# Changes to a nanobody against a DUF2185 domain-containing protein

The surface covered by this nanobody (VHH) combines an acidic loop, strands bearing hydrophobic side chains, and the edge of a short helix. It belongs to a DUF2185 domain-containing protein from Pseudomonadota, of which the sequence may be a single domain. All structures and binding outcomes here were computed, and none was measured.

Target: MNPWPFSDPPNIAVIANKNFFTGDNWIAYVSHDEDDGGWQFHGPESNPSESDMVLVSLASIAEHDPNVCALADLPLGWRAWRDTKESIWQRAPA

Starting nanobody: DVQLQASGGGSVQAGGSLRLSCVASQNVFPSPNVGWYRQVPGSQRERVALIYYGRLLYAGSVEGRFTISRDNAKNSIYLQMNNLKPEDSAVYYCRAALEGSYWGQGTQVTVSS

Predicted complex (target, then binder):
């Protein structure tokens, strides 16, 4: 078993969309928020208030989409995005 | 300068209830991102309940037991905590995200078995 790559505990609550887990949506946008220290995971839709948002564990995100683990070193106050679920993550300060 | 003051903590037996309040000195709670966090010493602060872009979000460990609410006329948010468990013991912090992050100083909740 690979070690857990994030500095955050696996059970920390992160903002996500329940549609990631039902099949037709994917994680396109990630933020590591400086102001509360937390993570957010969003789909390709442009307006987050229209999604079915939930709090889930960070571990459930990493289990669902292991490519998210490439962002384990994303600094506080940074964001990452990708154009398809197979694309390499792009990163910038938020 | 915005000040948030959290109150309503205390000691209760398991199965009990508490209601936390957070009052702001300015009107910050219409923000699209407000809520309650908690922290146990030595652990990272964690999200408990949020009002986030019109949605009520709850950590799985509290869903069905805790209810967040907002009263904009009183510049306040609340956390009703029912059926409390010892694992809910923590310092609870309120937060409003408006051009930055405003935090309350915390209120201690202690749940004995």
């Amino acid at each position: 078993m690979n070690p857990w790559p994030f500095s955050d505990p696996p059970n920390i609550a992160v903002i996500a969309n329940k549609n990631f887990f039902t099949g037709d949506n994917w994680i396109a946008y990630v933020s590591h928020d400086e102001d509360d220290g937390g993570w957010q995971f969003h789909g390709p839709e442009s307006n987050p208030s229209e999604s079915d948002m939930v709090l889930v564990s960070l571990a459930s995100i990493a289990e669902h989409d292991p490519n998210v683990c490439a962002l384990a070193d994303l600094p506080l106050g940074w964001r990452a995005w990708r154009d398809t679920k197979e694309s390499i993550w792009q990163r910038a300060p938020a | 300068d915005v000040q948030l003051q959290a109150s309503g903590g205390g000691s209760v037996q398991a199965g009990g209830s508490l209601r936390l309040s957070c009052v702001a000195s300015q009107n910050v709670f219409p923000s699209p991102n407000v809520g309650w966090y908690r922290q146990v010493p030595g652990s990272q602060r964690e999200r408990v309940a949020l009002i986030y872009y019109g949605r009520l979000l709850y950590a799985g460990s509290v869903e069905g037991r805790f209810t967040i609410s907002r009263d904009n006329a009183k510049n306040s948010i609340y956390l009703q905590m029912n059926n409390l468990k010892p694992e809910d013991s923590a310092v609870y912090y309120c937060r409003a995200a408006l051009e930055g992050s405003y935090w309350g100083q915390g209120t201690q909740v202690t749940v004995s078995s």

Numbering is sequential along each chain and follows no antibody scheme. At the start, the binder's Tyr37, Arg47, Arg95 and Trp103 gathered around target Asp36, while its Tyr52 and Leu57 covered the strands near target Met53. Each trial was compared with the baseline, the best design up to that point.

## Trial 1: V34L

Binder Val34, in CDR1, had no lasting contact with the target. Leucine was superior by the score and entered the baseline. It made no steady contact either, so any benefit was probably indirect, perhaps through packing within the nanobody.

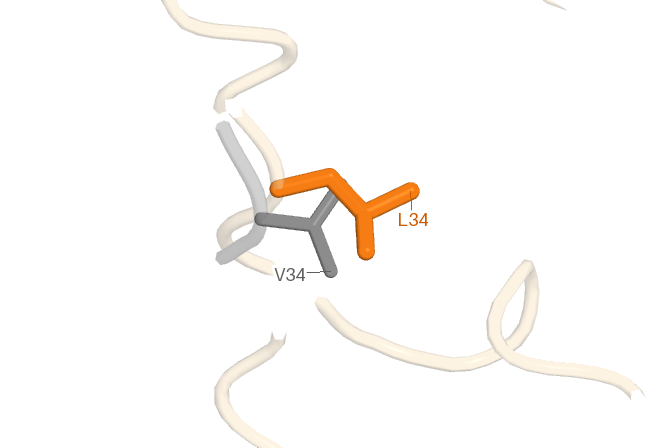
V34L, with no target residue near enough to draw; close-ups show the old side chain in gray, the new in orange and target residues in blue. These views use one predicted model apiece and draw its polar contacts as dashes; only those that persist from model to model count as bonds in the text.

## Trial 2: L57I and S101Y

Binder Leu57 in CDR2 lay against target Met53, Val54 and Leu55, and Ser101 in CDR3 grazed target Asp35. The pair was predicted to weaken binding greatly and was dropped. The variant could not be placed reliably on the target. Either the shifted branch at 57 or the large ring at 101 may have fitted poorly.

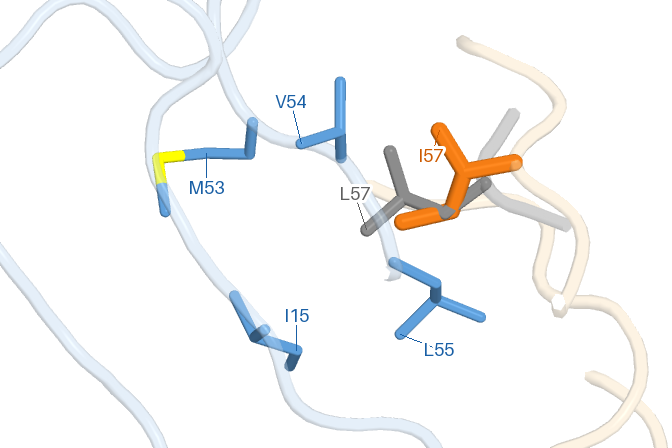
L57I beside target Ile15, Met53, Val54 and Leu55.

## Trial 3: A97K

In CDR3, binder Ala97 made no steady target contact. Lysine was predicted to strengthen binding and was kept. It rested against target Asp35 and formed a salt bridge with it, while binder Glu46 gained contact with target Ile12. A long, positive side chain plausibly suited the acidic loop that alanine could not reach.

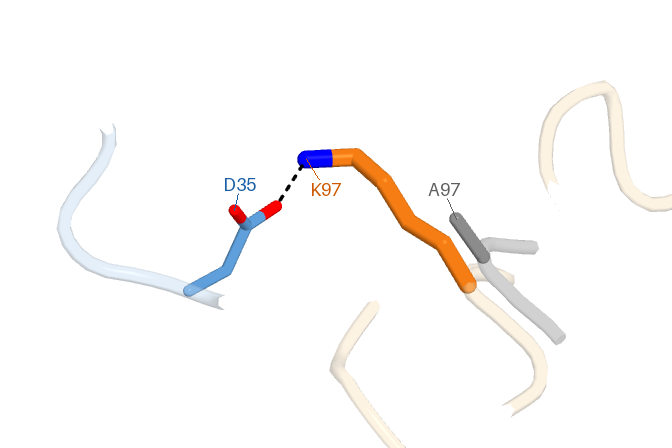
A97K with target Asp35.

## Trial 4: S101R

Binder Ser101 hydrogen-bonded to the backbone of target Asp35. With arginine there, the design was far inferior by the score, so serine stayed.

Arg101 met target Glu34 and Asp35 and formed a salt bridge with Glu34. However, binder Arg95 exchanged its Asp35 salt bridge for a backbone hydrogen bond and stopped packing against Asp36, and binder Glu46 left target Ile12. The new charge pair apparently cost more valuable contacts.

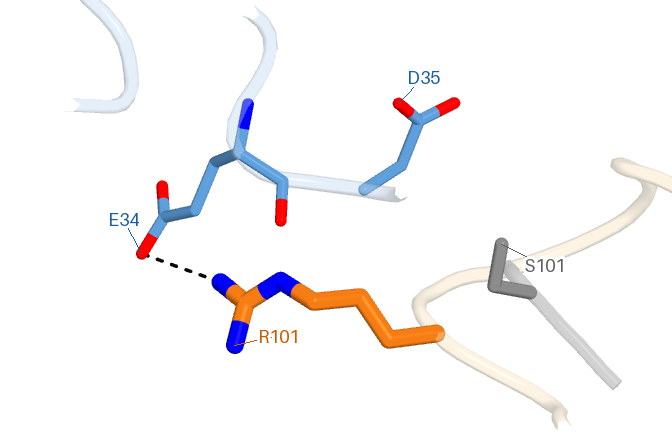
S101R with target Glu34 and Asp35.

## Trial 5: R55S and S101A

Binder Arg55 in CDR2 leaned on target Glu50, and Ser101 still bonded to the Asp35 backbone. Together these changes were superior by the score, and both were carried forward. Ser55 hydrogen-bonded to the backbone of Glu50, and Ala101 sat against Asp35. Small side chains may have let both loops settle, although neither change was tested alone.

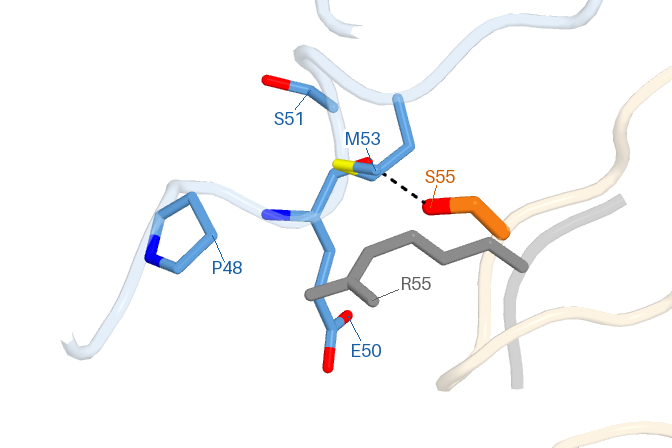
R55S among target Pro48, Glu50, Ser51 and Met53.

## Trial 6: P30N

Binder Pro30 in CDR1 had no steady partner on the target. The score was essentially unchanged, and proline was retained. Asn30 also stayed out of the interface, which probably explains the indifference.

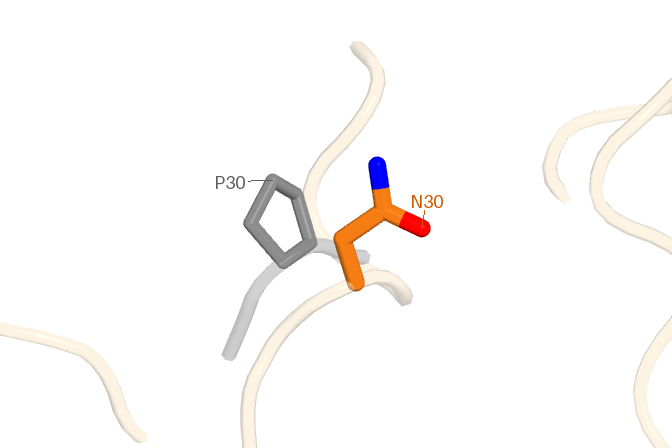
P30N, with no target residue close enough to show.

## Trial 7: G54L, S55M, R95Y and A101N

In the binder's CDR2, Gly54 brushed target Glu50 and Ser55 bonded to its backbone. In CDR3, Arg95 formed a salt bridge with target Asp35 and lay against Asp36, while Ala101 touched Asp35.

Predicted binding weakened sharply, and the set was discarded. No trustworthy bound arrangement emerged. Removing a positive charge from the acidic loop and enlarging three small residues were both plausible causes, but they could not be separated.

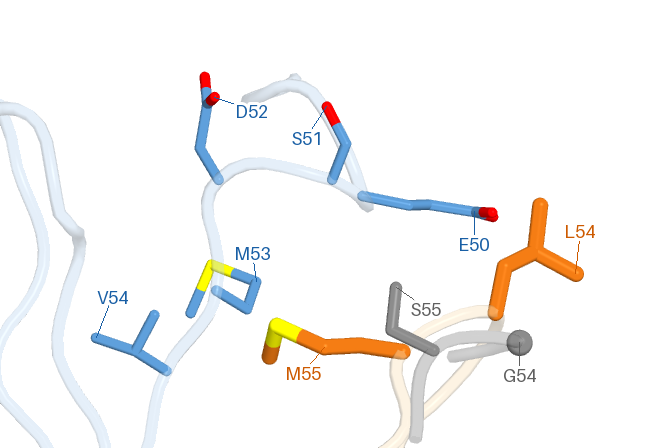
S55M and G54L, with the variant overlaid on the earlier design's pose, near target Glu50, Ser51, Asp52, Met53 and Val54.

## Trial 8: G100K

Binder Gly100 in CDR3 did not steadily touch the target. Lysine left predicted binding about level and was not adopted. It found no lasting partner, suggesting that a positive charge gains little merely by being in this loop.

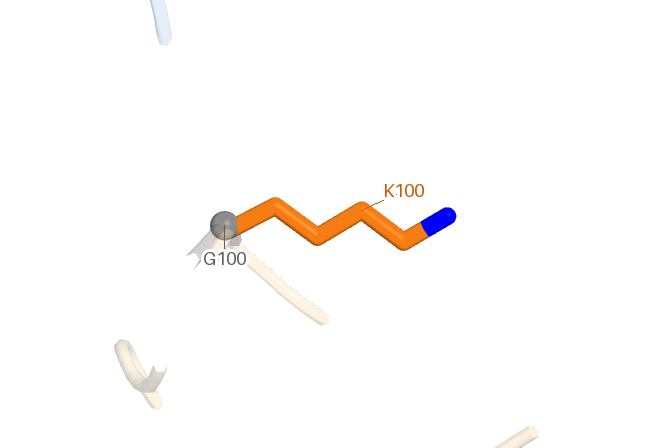
G100K, with no target residue within drawing range.

## Trial 9: S55A

The binder's Ser55 held a hydrogen bond to the backbone of target Glu50. Alanine scored about the same, and the baseline kept serine. Ala55 still rested against Glu50, so the hydrogen bond seemed dispensable when another small residue took its place.

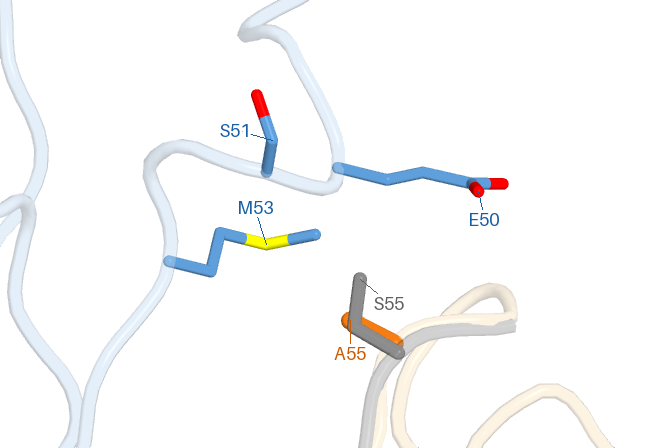
S55A with target Glu50, Ser51 and Met53.

## Trial 10: Y52Q

Binder Tyr52 in CDR2 covered target Ile15 and Met53 and hydrogen-bonded to Gln40. Glutamine was predicted to weaken binding severely and was rejected. It kept only the Met53 contact. The likely reason was that tyrosine served two purposes, with a ring for the hydrophobic patch and a hydroxyl for its polar rim.

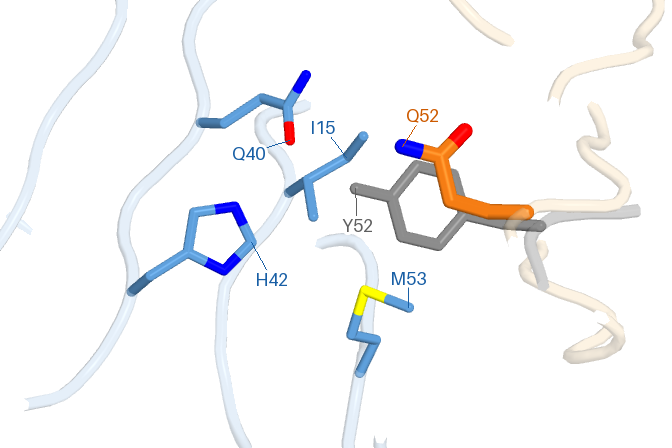
Y52Q near target Ile15, Gln40, His42 and Met53.

## Trial 11: Y53H

The neighboring binder residue, Tyr53, only skimmed target Glu50. Histidine made no appreciable difference to the score and was not carried forward. It lay more firmly against Glu50, but extra contact at this edge appeared to be worth little.

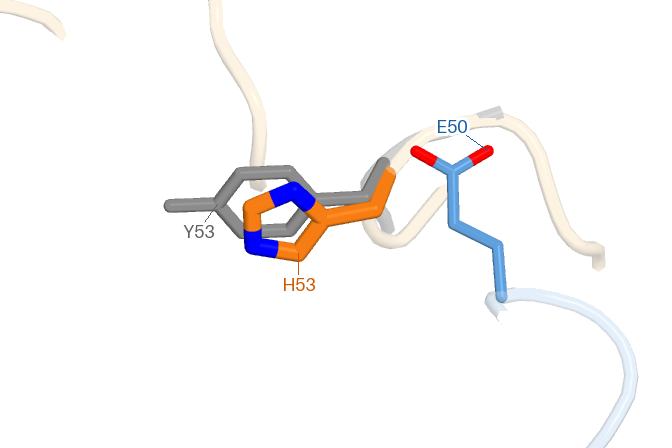
Y53H with target Glu50.

## Trial 12: Y52R and K97R

Binder Tyr52 engaged target Ile15, Met53 and Gln40, while Lys97 lay against Asp35 and formed a salt bridge with it. This variant proved far inferior by the score, leaving the baseline intact.

Arg52 kept Ile15 and formed a salt bridge with target Glu50, but lost Met53 and Gln40. Binder Leu50 also left Ile15, while Tyr53 gained contact with Glu50. Arg97 retained the salt bridge without the packing. As with glutamine, poorer coverage of the hydrophobic patch probably mattered, though the change at 97 may have contributed.

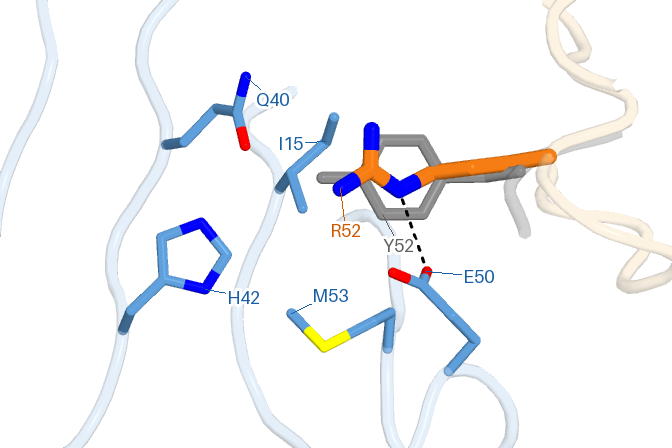
Y52R among target Ile15, Gln40, His42, Glu50 and Met53.

## Trial 13: G54T and A59G

Both binder positions in CDR2 made only glancing contacts, Gly54 with target Glu50 and Ala59 with target Ala13 and Leu55. The pair was predicted to weaken binding substantially and was set aside.

Thr54 lay against Glu50 and hydrogen-bonded to it through both backbone and side chain, and binder Tyr53 also gained contact there. Gly59 grazed only Leu55. These contacts did not explain so large a loss; moving a glycine may have altered the loop's shape or flexibility.

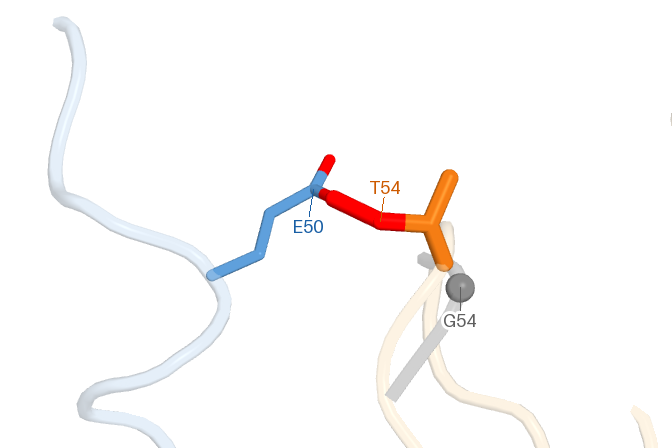
G54T with target Glu50.

## Trial 14: Y53F and Y58R

In CDR2, binder Tyr53 lightly touched target Glu50, and Tyr58 lightly touched target Leu55. The result was much inferior by the score, and both tyrosines stayed. Phe53 and Arg58 made the same faint contacts, leaving the loss unexplained. Since position 53 had tolerated histidine, Y58R was the likelier cause, but it was not isolated.

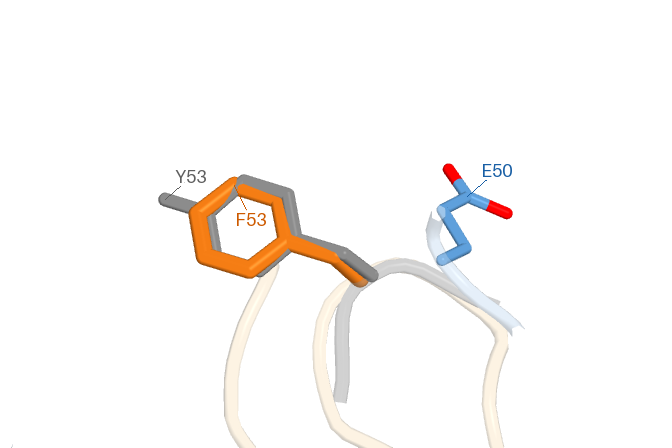
Y53F with target Glu50.

## Trial 15: K97R

Binder Lys97 both packed against target Asp35 and formed a salt bridge with it. Arginine alone was predicted to weaken binding, so lysine remained. Arg97 merely brushed Asp35. It had also lost the packing in trial 12, suggesting that its broad, flat tip fitted less well despite carrying the same charge.

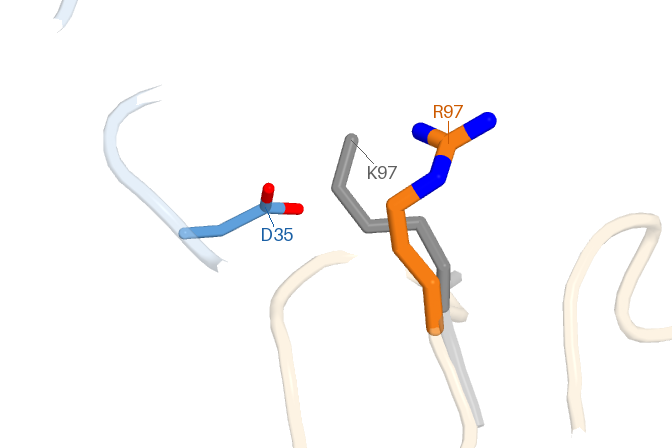
K97R with target Asp35.

## Trial 16: P30N, N33E, L98S and G100K

None of these binder residues, Pro30 and Asn33 in CDR1 or Leu98 and Gly100 in CDR3, had a steady target contact. The combination was superior by the score and became the baseline.

Of the new residues, only Glu33 reached the target, just grazing Gln40. Binder Arg47 gained a hydrogen bond to the backbone of target Ala13, while Lys97 lost its salt bridge but stayed against Asp35. The effect was probably indirect. P30N and G100K had each been neutral alone, but no single change could be credited.

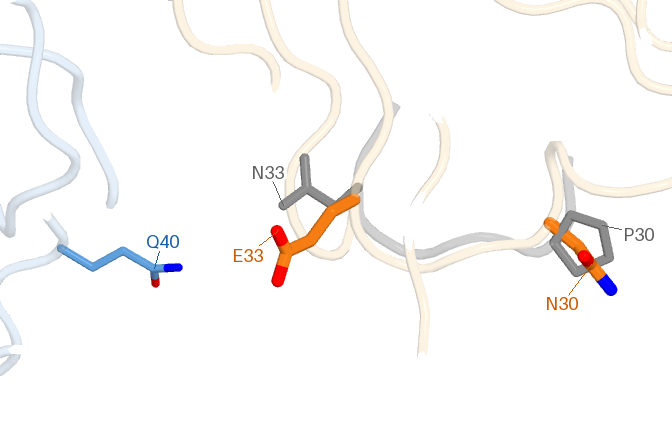
N33E and P30N, with target Gln40.

## The final design

The trial 16 design was the best overall, far superior to the start by the score and with a confidently predicted interface. It carried P30N, N33E, V34L, R55S, A97K, L98S, G100K and S101A.

Final nanobody: DVQLQASGGGSVQAGGSLRLSCVASQNVFNSPELGWYRQVPGSQRERVALIYYGSLLYAGSVEGRFTISRDNAKNSIYLQMNNLKPEDSAVYYCRAKSEKAYWGQGTQVTVSS

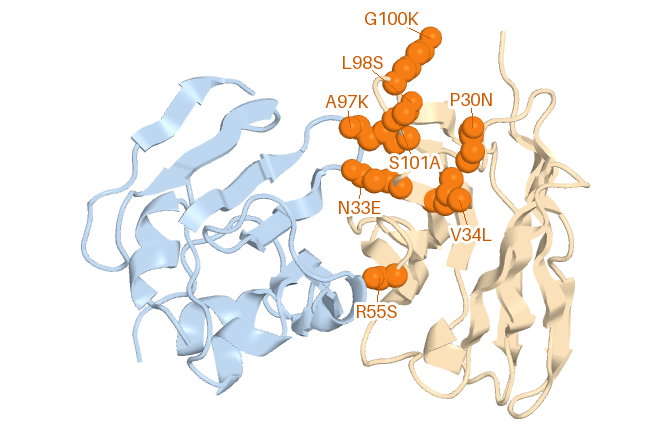
The final complex, with the target in pale blue, the binder in pale orange and side chains that differ from the start as orange spheres.

## What this target wants

At the target's acidic loop, the predictions favor well-placed positive charge. Binder Arg47 paired with Asp33 and Asp36, and Arg95 with Asp35 and Asp36, while Tyr37 and Trp103 packed against Asp36. Binder Gln44 and Glu46 extended the interface to target Ile12. The framework residues were never varied, so their importance is inferred from contacts. Position 97 favored lysine over alanine or arginine, even though its salt bridge did not persist. Position 101 fared best when small.

Over target Ile15, Met53, Val54 and Leu55, the predictions favor hydrophobic cover from binder Leu50, Tyr52 and Leu57, with the tyrosine also bonding to Gln40. Near target Glu50, either serine or alanine served at binder position 55.

The predictions argue against giving up the ring at 52, placing arginine at 97 or 101, or chasing new bonds to target Glu34 or Glu50 at the expense of established contacts. Gly54, Leu57, Tyr58, Ala59 and Arg95 are best left alone, though each was replaced only alongside other changes.